The starting design was a 66-residue helical minibinder that lay with its third helix across strands and loops of the target, a Phage-Barnase-EndoU-ColicinE5/D-RelE like nuclease 3 domain-containing protein from Bacillota.

Target sequence (possibly one domain of the protein): MEGNKINTDYIFITEDPLGREVRLKSTTWNYHIVGGDHTREEFIGQEDMVKSVIQDPCVILPNNPDDQHDTRQKYIDLVQLPKFKSLKALVVIVDHKDEAYGDVVTVIAKSRLNQETGGAIYVRPKFTGKR

Starting binder sequence: NREKTKEEKIKEGTEKLMSSGKLRAYVRKKYGRNDTEDQVEIFMRFVARIALSQIITYLEEIAEEQ

The predicted pose of the binder on its target:
């Protein structure tokens, strides 16, 4: 933030495809995602992959379409994590309490898609040879 | 005639599955609120790619054990 000494509250601040700011707090990353009581070793060193899925998700879905008070949204894409030989669905859960920005809550790697009954908030535009 | 990479196999298999009426029906049933063809095709590709990645990875592991 200040340029001369890096002492940031954020691992990154980035922009999703809807022009909304999305922030990953250092405490969330270090304490709830890669460290603390629930160490998820598959994400160690993978901050840029999480950032990329926020910037260019395949789809953004509501977290719970049946609960209008749930302001969380799921950014989803397929990724190749170093720990696994097969592709995983990376689900980045972002809480958008403010329409202008969101804060990452957690990151999950799944072997299959959950059933989704709500419509998409965002769908990546159709291109041949999609990544 | 080199052997195709895993990525190439997934891409080719995914494109073949895009014409599958059964995969389309599965996606519509499982994700029922995705009404546009673009949304259906996105989920078809997503489902195909992850399933093929798992299957191809498993087959490679069997081949390595022999």
């Amino acid at each position: 933030m200040e340029g001369n000494k890096i002492n940031t509250d954020y691992i990154f601040i980035t922009e999703d495809p809807l022009g909304r700011e999305v922030r990953l707090k250092s405490t969330t990353w270090n304490y709830h995602i890669v460290g603390g009581d629930h160490t998820r070793e598959e994400f160690i060193g993978q901050e840029d992959m999480v950032k990329s899925v926020i910037q260019d998700p395949c789809v953004i879905l509501p977290n719970n379409p049946d609960d209008q008070h749930d302001t969380r949204q799921k950014y989803i894409d397929l990724v190749q994590l170093p720990k696994f030989k097969s592709l995983k669905a990376l689900v980045v859960i972002v809480d958008h309490k403010d329409e202008a920005y969101g804060d990452v809550v957690t990151v999950i790697a799944k072997s299959r898609l959950n059933q989704e009954t709500g419509g998409a908030i965002y769908v990546r535009p159709k291109f041949t040879g999609k990544r | 005639n080199r052997e195709k990479t895993k990525e190439e196999k997934i891409k080719e298999g995914t494109e073949k599955l895009m014409s599958s009426g059964k995969l389309r029906a599965y996606v519509r049933k499982k994700y029922g609120r995705n009404d546009t063809e673009d949304q259906v095709e996105i989920f078809m590709r997503f489902v195909a790619r992850i399933a093929l990645s798992q299957i191809i990875t498993y087959l490679e592991e069997i081949a390595e054990e022999q």

Binder I42, F43, F46 and I50 covered a largely nonpolar surface that included target L61, L78, L113 and V123, while binder K6, K30, R49, S53 and Q54 hydrogen-bonded to the target backbone. All structures and binding changes were computed, not measured. Each variant was built on, and compared with, the best design so far.

In predicted binding, S53→L was a large step backward. In helix 3, serine had rested against target L87 and hydrogen-bonded to its backbone. Leucine, larger and without a hydroxyl, probably fitted this site poorly, and the binder could not be placed reliably.

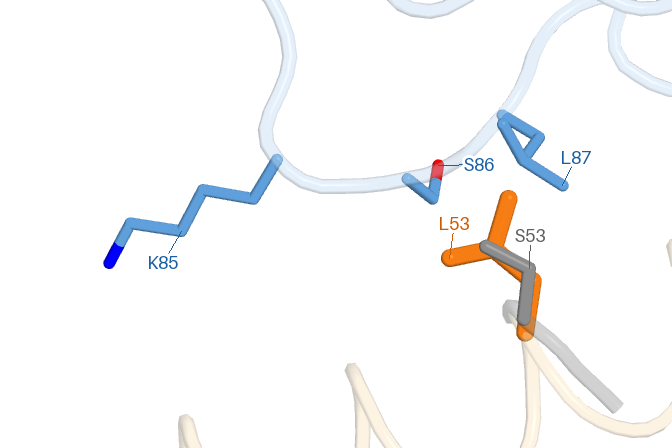
S53→L laid onto the earlier pose near target K85, S86 and L87, with the old side chain gray, the new one orange and target residues blue. Only one of the repeated predictions is pictured each time, with dashes for its possible hydrogen bonds; the text follows the consensus of the predictions, so the two can differ.

For E41→Y, modelled binding remained essentially unchanged. Neither side chain made a lasting target contact from this helix 3 position, although the binder adopted a different pose.

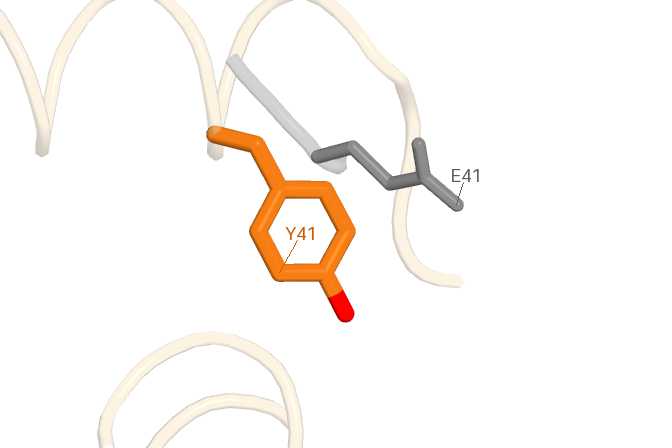
E41→Y with the old binder laid onto the new pose and no target residue close enough to draw.

For S53→W, the computed verdict was strongly unfavorable. No dependable pose emerged. Like leucine, tryptophan replaced the hydroxyl beside target L87 with bulk, suggesting a need for a small polar residue.

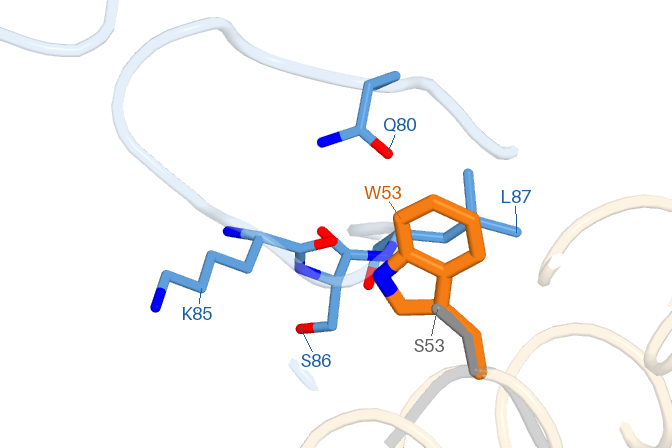
S53→W laid onto the earlier pose near target Q80, K85, S86 and L87.

Against the target, K30→E was predicted to perform worse. The helix 2 lysine had lain along target Q115 and hydrogen-bonded to the backbone of target L113. A carboxylate cannot donate that bond, which may explain why the pose became uncertain.

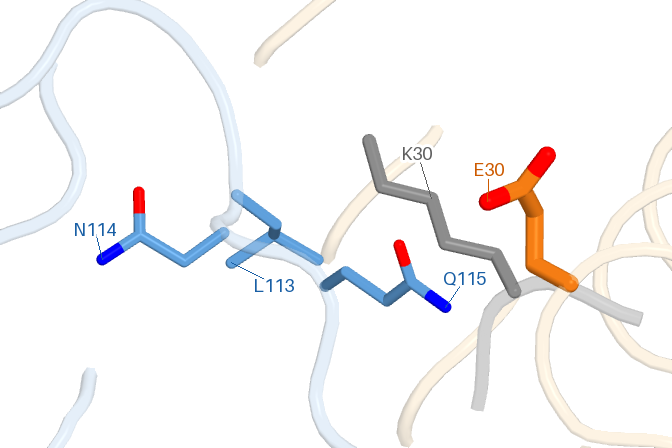
K30→E laid onto the earlier pose near target L113, N114 and Q115.

With Y31→M + F43→G, predicted binding came out far weaker. Both rings had touched target L113, with the tyrosine also meeting target Q115 and E116 and the phenylalanine target L61. Losing that packing probably left the binder without a clear placement, but neither mutation was tested alone.

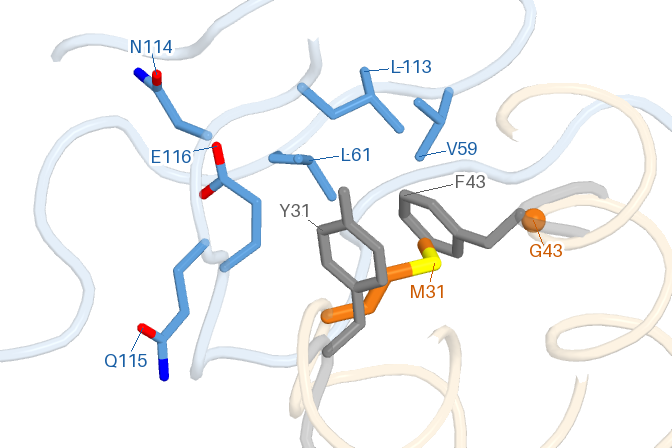
Y31→M + F43→G laid onto the earlier pose near target L61, L113, Q115 and E116.

With R33→D, the design was expected to bind much as before. This loop arginine had only grazed target T117 and G119, and aspartate made no lasting contact. The pose differed, but the charge here appeared to matter little.

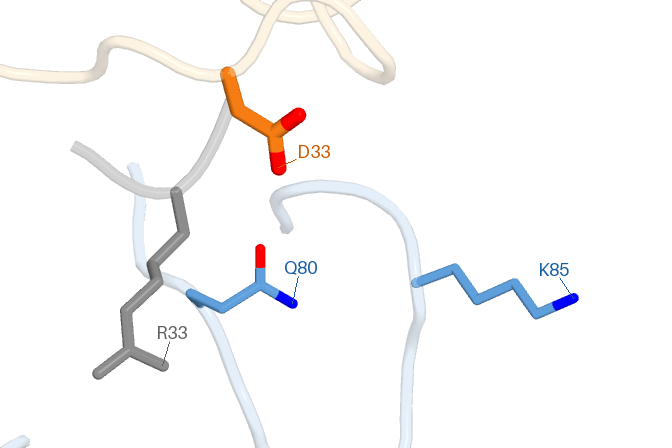
R33→D with the old binder laid onto the new pose, near target Q80 and K85.

In modelled binding, R33→S + M44→A was a step backward. Neither position held the target steadily before or after. The pose shifted, however, and binder K6 lost its hydrogen bond to target K85 while binder Y31 left target L113, suggesting an indirect cost.

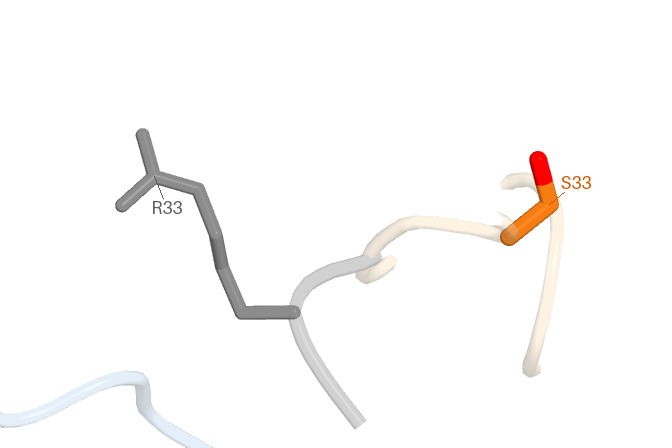
R33→S with the old binder laid onto the new pose and no target residue within drawing range.

For K11→E, predicted binding improved, and the mutation was carried forward. This helix 1 position had no stable target contact with either residue, so contacts did not explain the gain. Longer-range attraction to the target's basic C-terminal tail was one possibility.

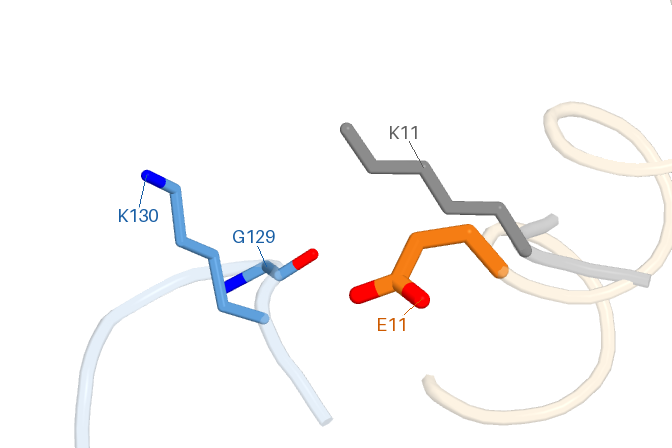
K11→E with target G129 and K130.

For R49→W, the computed verdict was strongly unfavorable. Arginine had leaned on target L78 from helix 3, whereas the variant had no trustworthy pose. A rigid indole may have fitted poorly where a flexible, charged chain had lain.

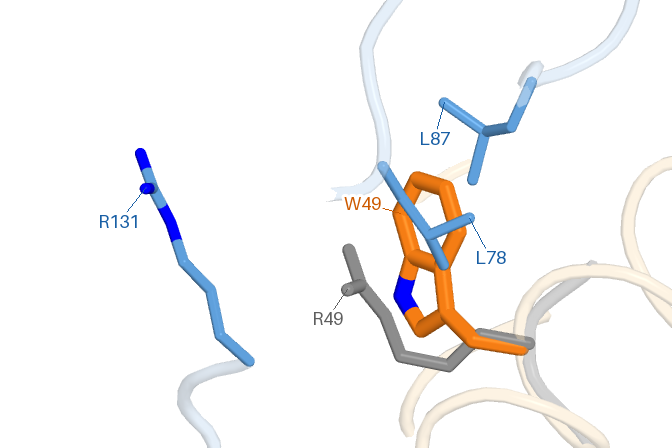
R49→W laid onto the earlier pose near target L78, L87 and R131.

The I42→R variant was predicted to perform far worse. Isoleucine had packed against target V123. Arginine instead touched target C58 and hydrogen-bonded to the backbone at target P125 and R131, but brought its positive charge near target R124. Binder F43 also left target L113. Repulsion and lost nonpolar packing probably outweighed the new bonds.

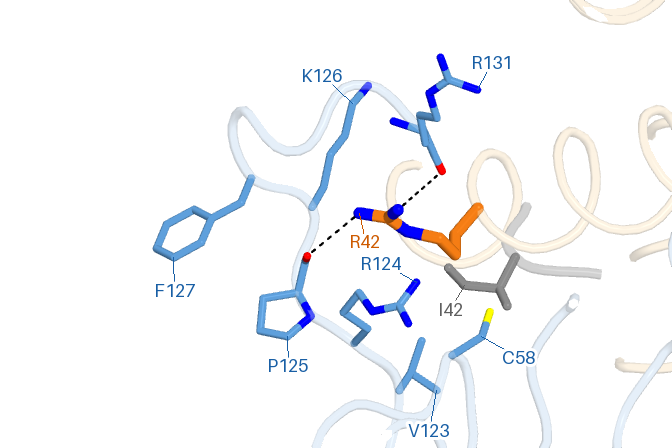
I42→R with target C58, V123, R124, P125 and R131.

With F46→L, modelled binding came out stronger, and the mutation was kept alongside K11→E. In the middle of helix 3, phenylalanine had contacted target I76, D77, L78, A89 and L113. Leucine met target C58, L78 and L113. The smaller aliphatic chain may have settled more comfortably into this nonpolar patch, even though binder Y31 lost a hydrogen bond to the target backbone.

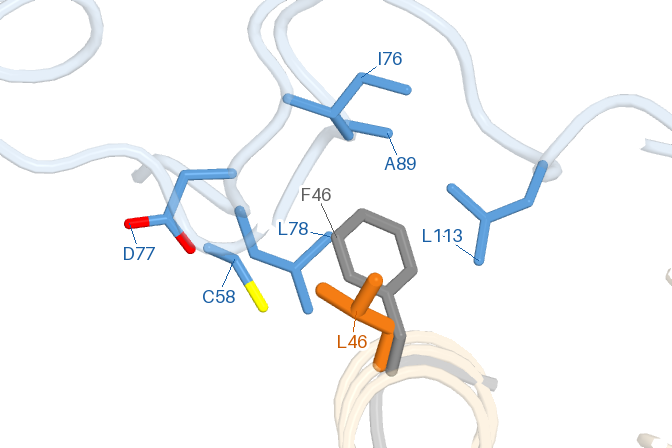
F46→L with target C58, I76, D77, L78, A89 and L113.

With F43→L, the design was expected to bind about as well as before, and the mutation was not kept. Packing at this position moved from target L113 and E116 to target V59, and binder Y31 moved from target L113 to L61. These exchanges, with others nearby, apparently balanced out.

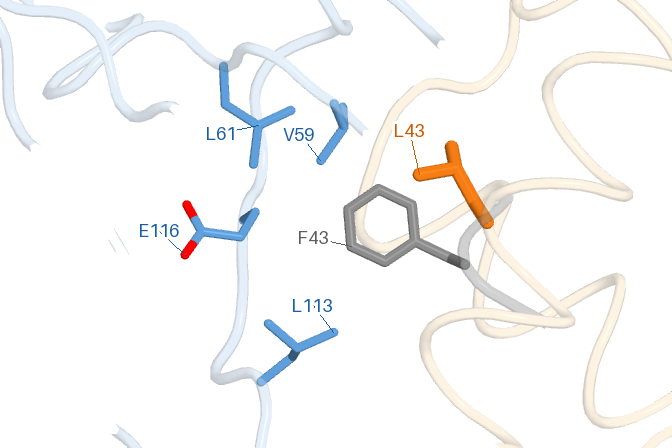
F43→L with target V59, L61, L113 and E116.

In predicted binding, R49→W, now tried alongside binder L46, was again a large step backward. Tryptophan kept the contact with target L78 and added target L87, F127 and G129. Yet the pose shifted, and binder D38 and E41 lost their salt bridges to target K126, a loss the extra packing apparently could not repay.

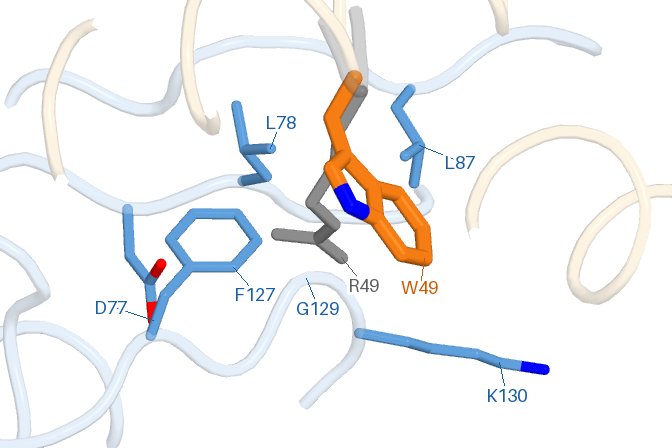
R49→W with target L78, L87, F127 and G129.

For N34→A + L46→F, computed binding deteriorated. In the binder loop, alanine gave up glancing contacts with target E116 and G118. Phenylalanine regained its earlier partners, but binder D38 lost its salt bridge to target K126 and binder I42 left target C58. The earlier single mutation at position 46 pointed to the restored ring as the likelier cause.

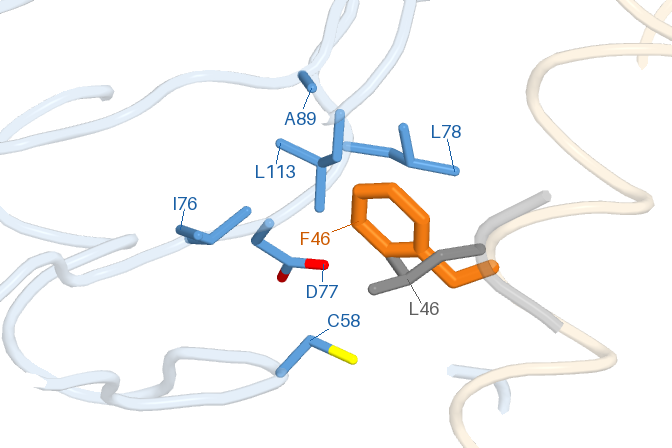
L46→F with target C58, I76, D77, L78, A89 and L113.

For D38→S, the predicted verdict was strongly unfavorable. Aspartate, early in helix 3, had formed a salt bridge with target K126. Neutral serine could not replace it and no reliable pose was found, suggesting that the charge pair helped anchor this end of the helix.

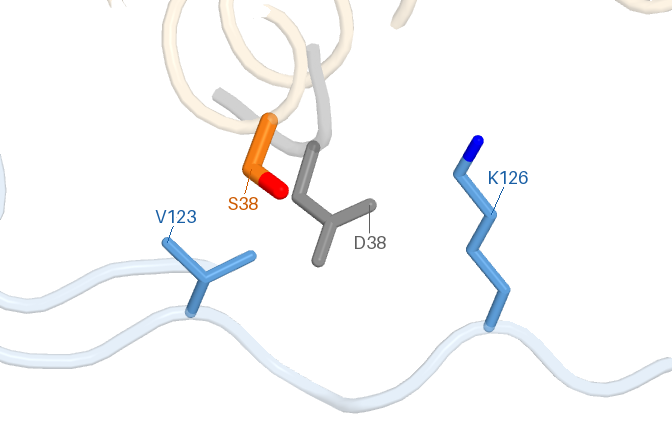
D38→S with target V123 and K126.

The D35→L + I50→L variant was predicted to perform better, and both mutations were retained. Binder loop position 35 made no lasting contact in either form. Leucine at 50 kept isoleucine's contacts with target L78, K88 and S111 and added R112, while binder Q39 gained target V123 and binder F43 gained target V59. Different branching may have seated helix 3 better, but the two mutations were not separated.

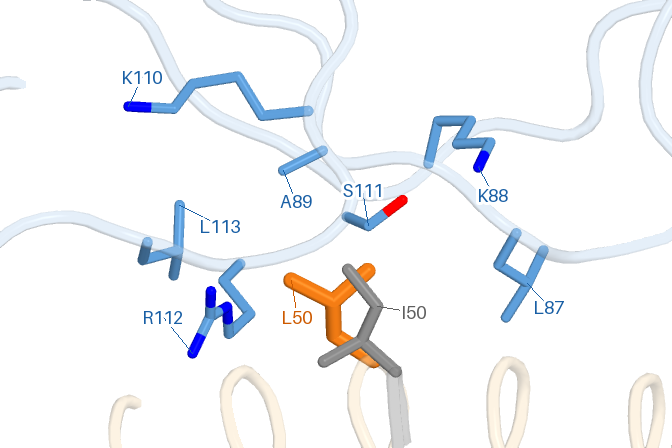
I50→L with target K88, S111, R112 and neighbors.

With Q39→K, modelled binding came out far weaker. Both residues touched target V123, but binder D38 and F43 lost packing against target K126 and A120, respectively, and binder Q54 switched its hydrogen bond from target S86 to the S111 backbone. An added positive charge may have been unwelcome near target R124 and K126.

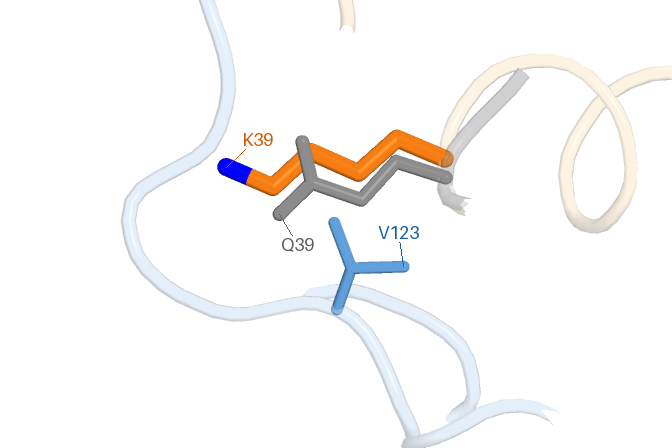
Q39→K with target V123.

With K6→D + R45→Y, the design was expected to bind far less avidly. Aspartate lost the lysine's hydrogen bond from helix 1 to the backbone of target K85. Tyrosine removed a like-charge approach to target R131 and packed against target F127, while binder Q54 lost its bond to target S86. The lost bonds may have dominated, though either mutation could have been responsible.

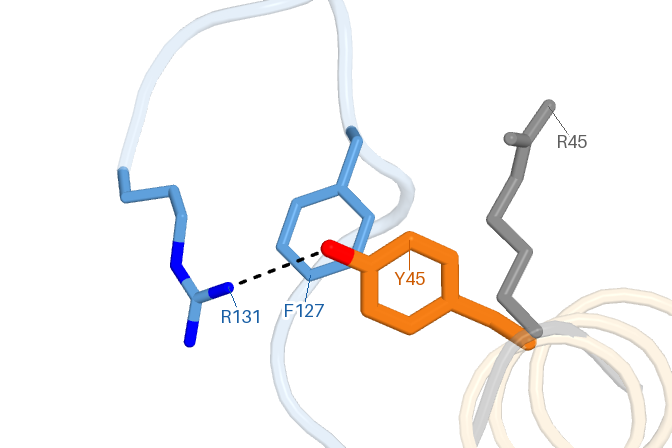
R45→Y with target F127 and R131.

The best design overall carried K11→E + D35→L + F46→L + I50→L. It had a confidently modelled interface and was predicted to bind far better than the start.

Final binder sequence: NREKTKEEKIEEGTEKLMSSGKLRAYVRKKYGRNLTEDQVEIFMRLVARLALSQIITYLEEIAEEQ

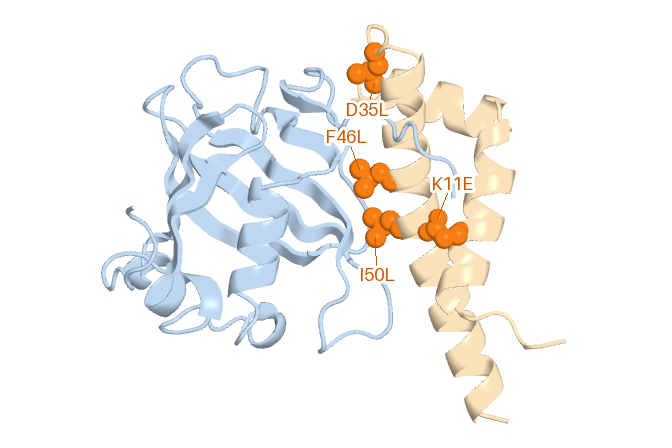
The final complex, with the target pale blue, the binder pale orange and side chains that differ from the start as orange spheres.

The predictions favored a helix with a nonpolar center and polar anchors at its ends. In the center, binder I42 met target V123, binder L46 met target C58, L78 and L113, and binder L50 lay against target L78 and K88. Leucine outperformed phenylalanine at 46, either served at 43, and leucine at 50 was favored only as tested, together with L35.

At the ends, the models favored an acidic binder residue at 38, supported by E41, facing target K126, and a small hydrogen-bonding serine at 53 beside the backbone of target L87. Binder K6 and K30 donated further backbone hydrogen bonds from the other helices, and glutamate was preferred at 11 without a steady contact. The predictions argued against bulky residues at 53, tryptophan at 49, positive charge at 39 or 42, glutamate at 30, loss of the acid at 38, and removal of the rings at 31 and 43 together.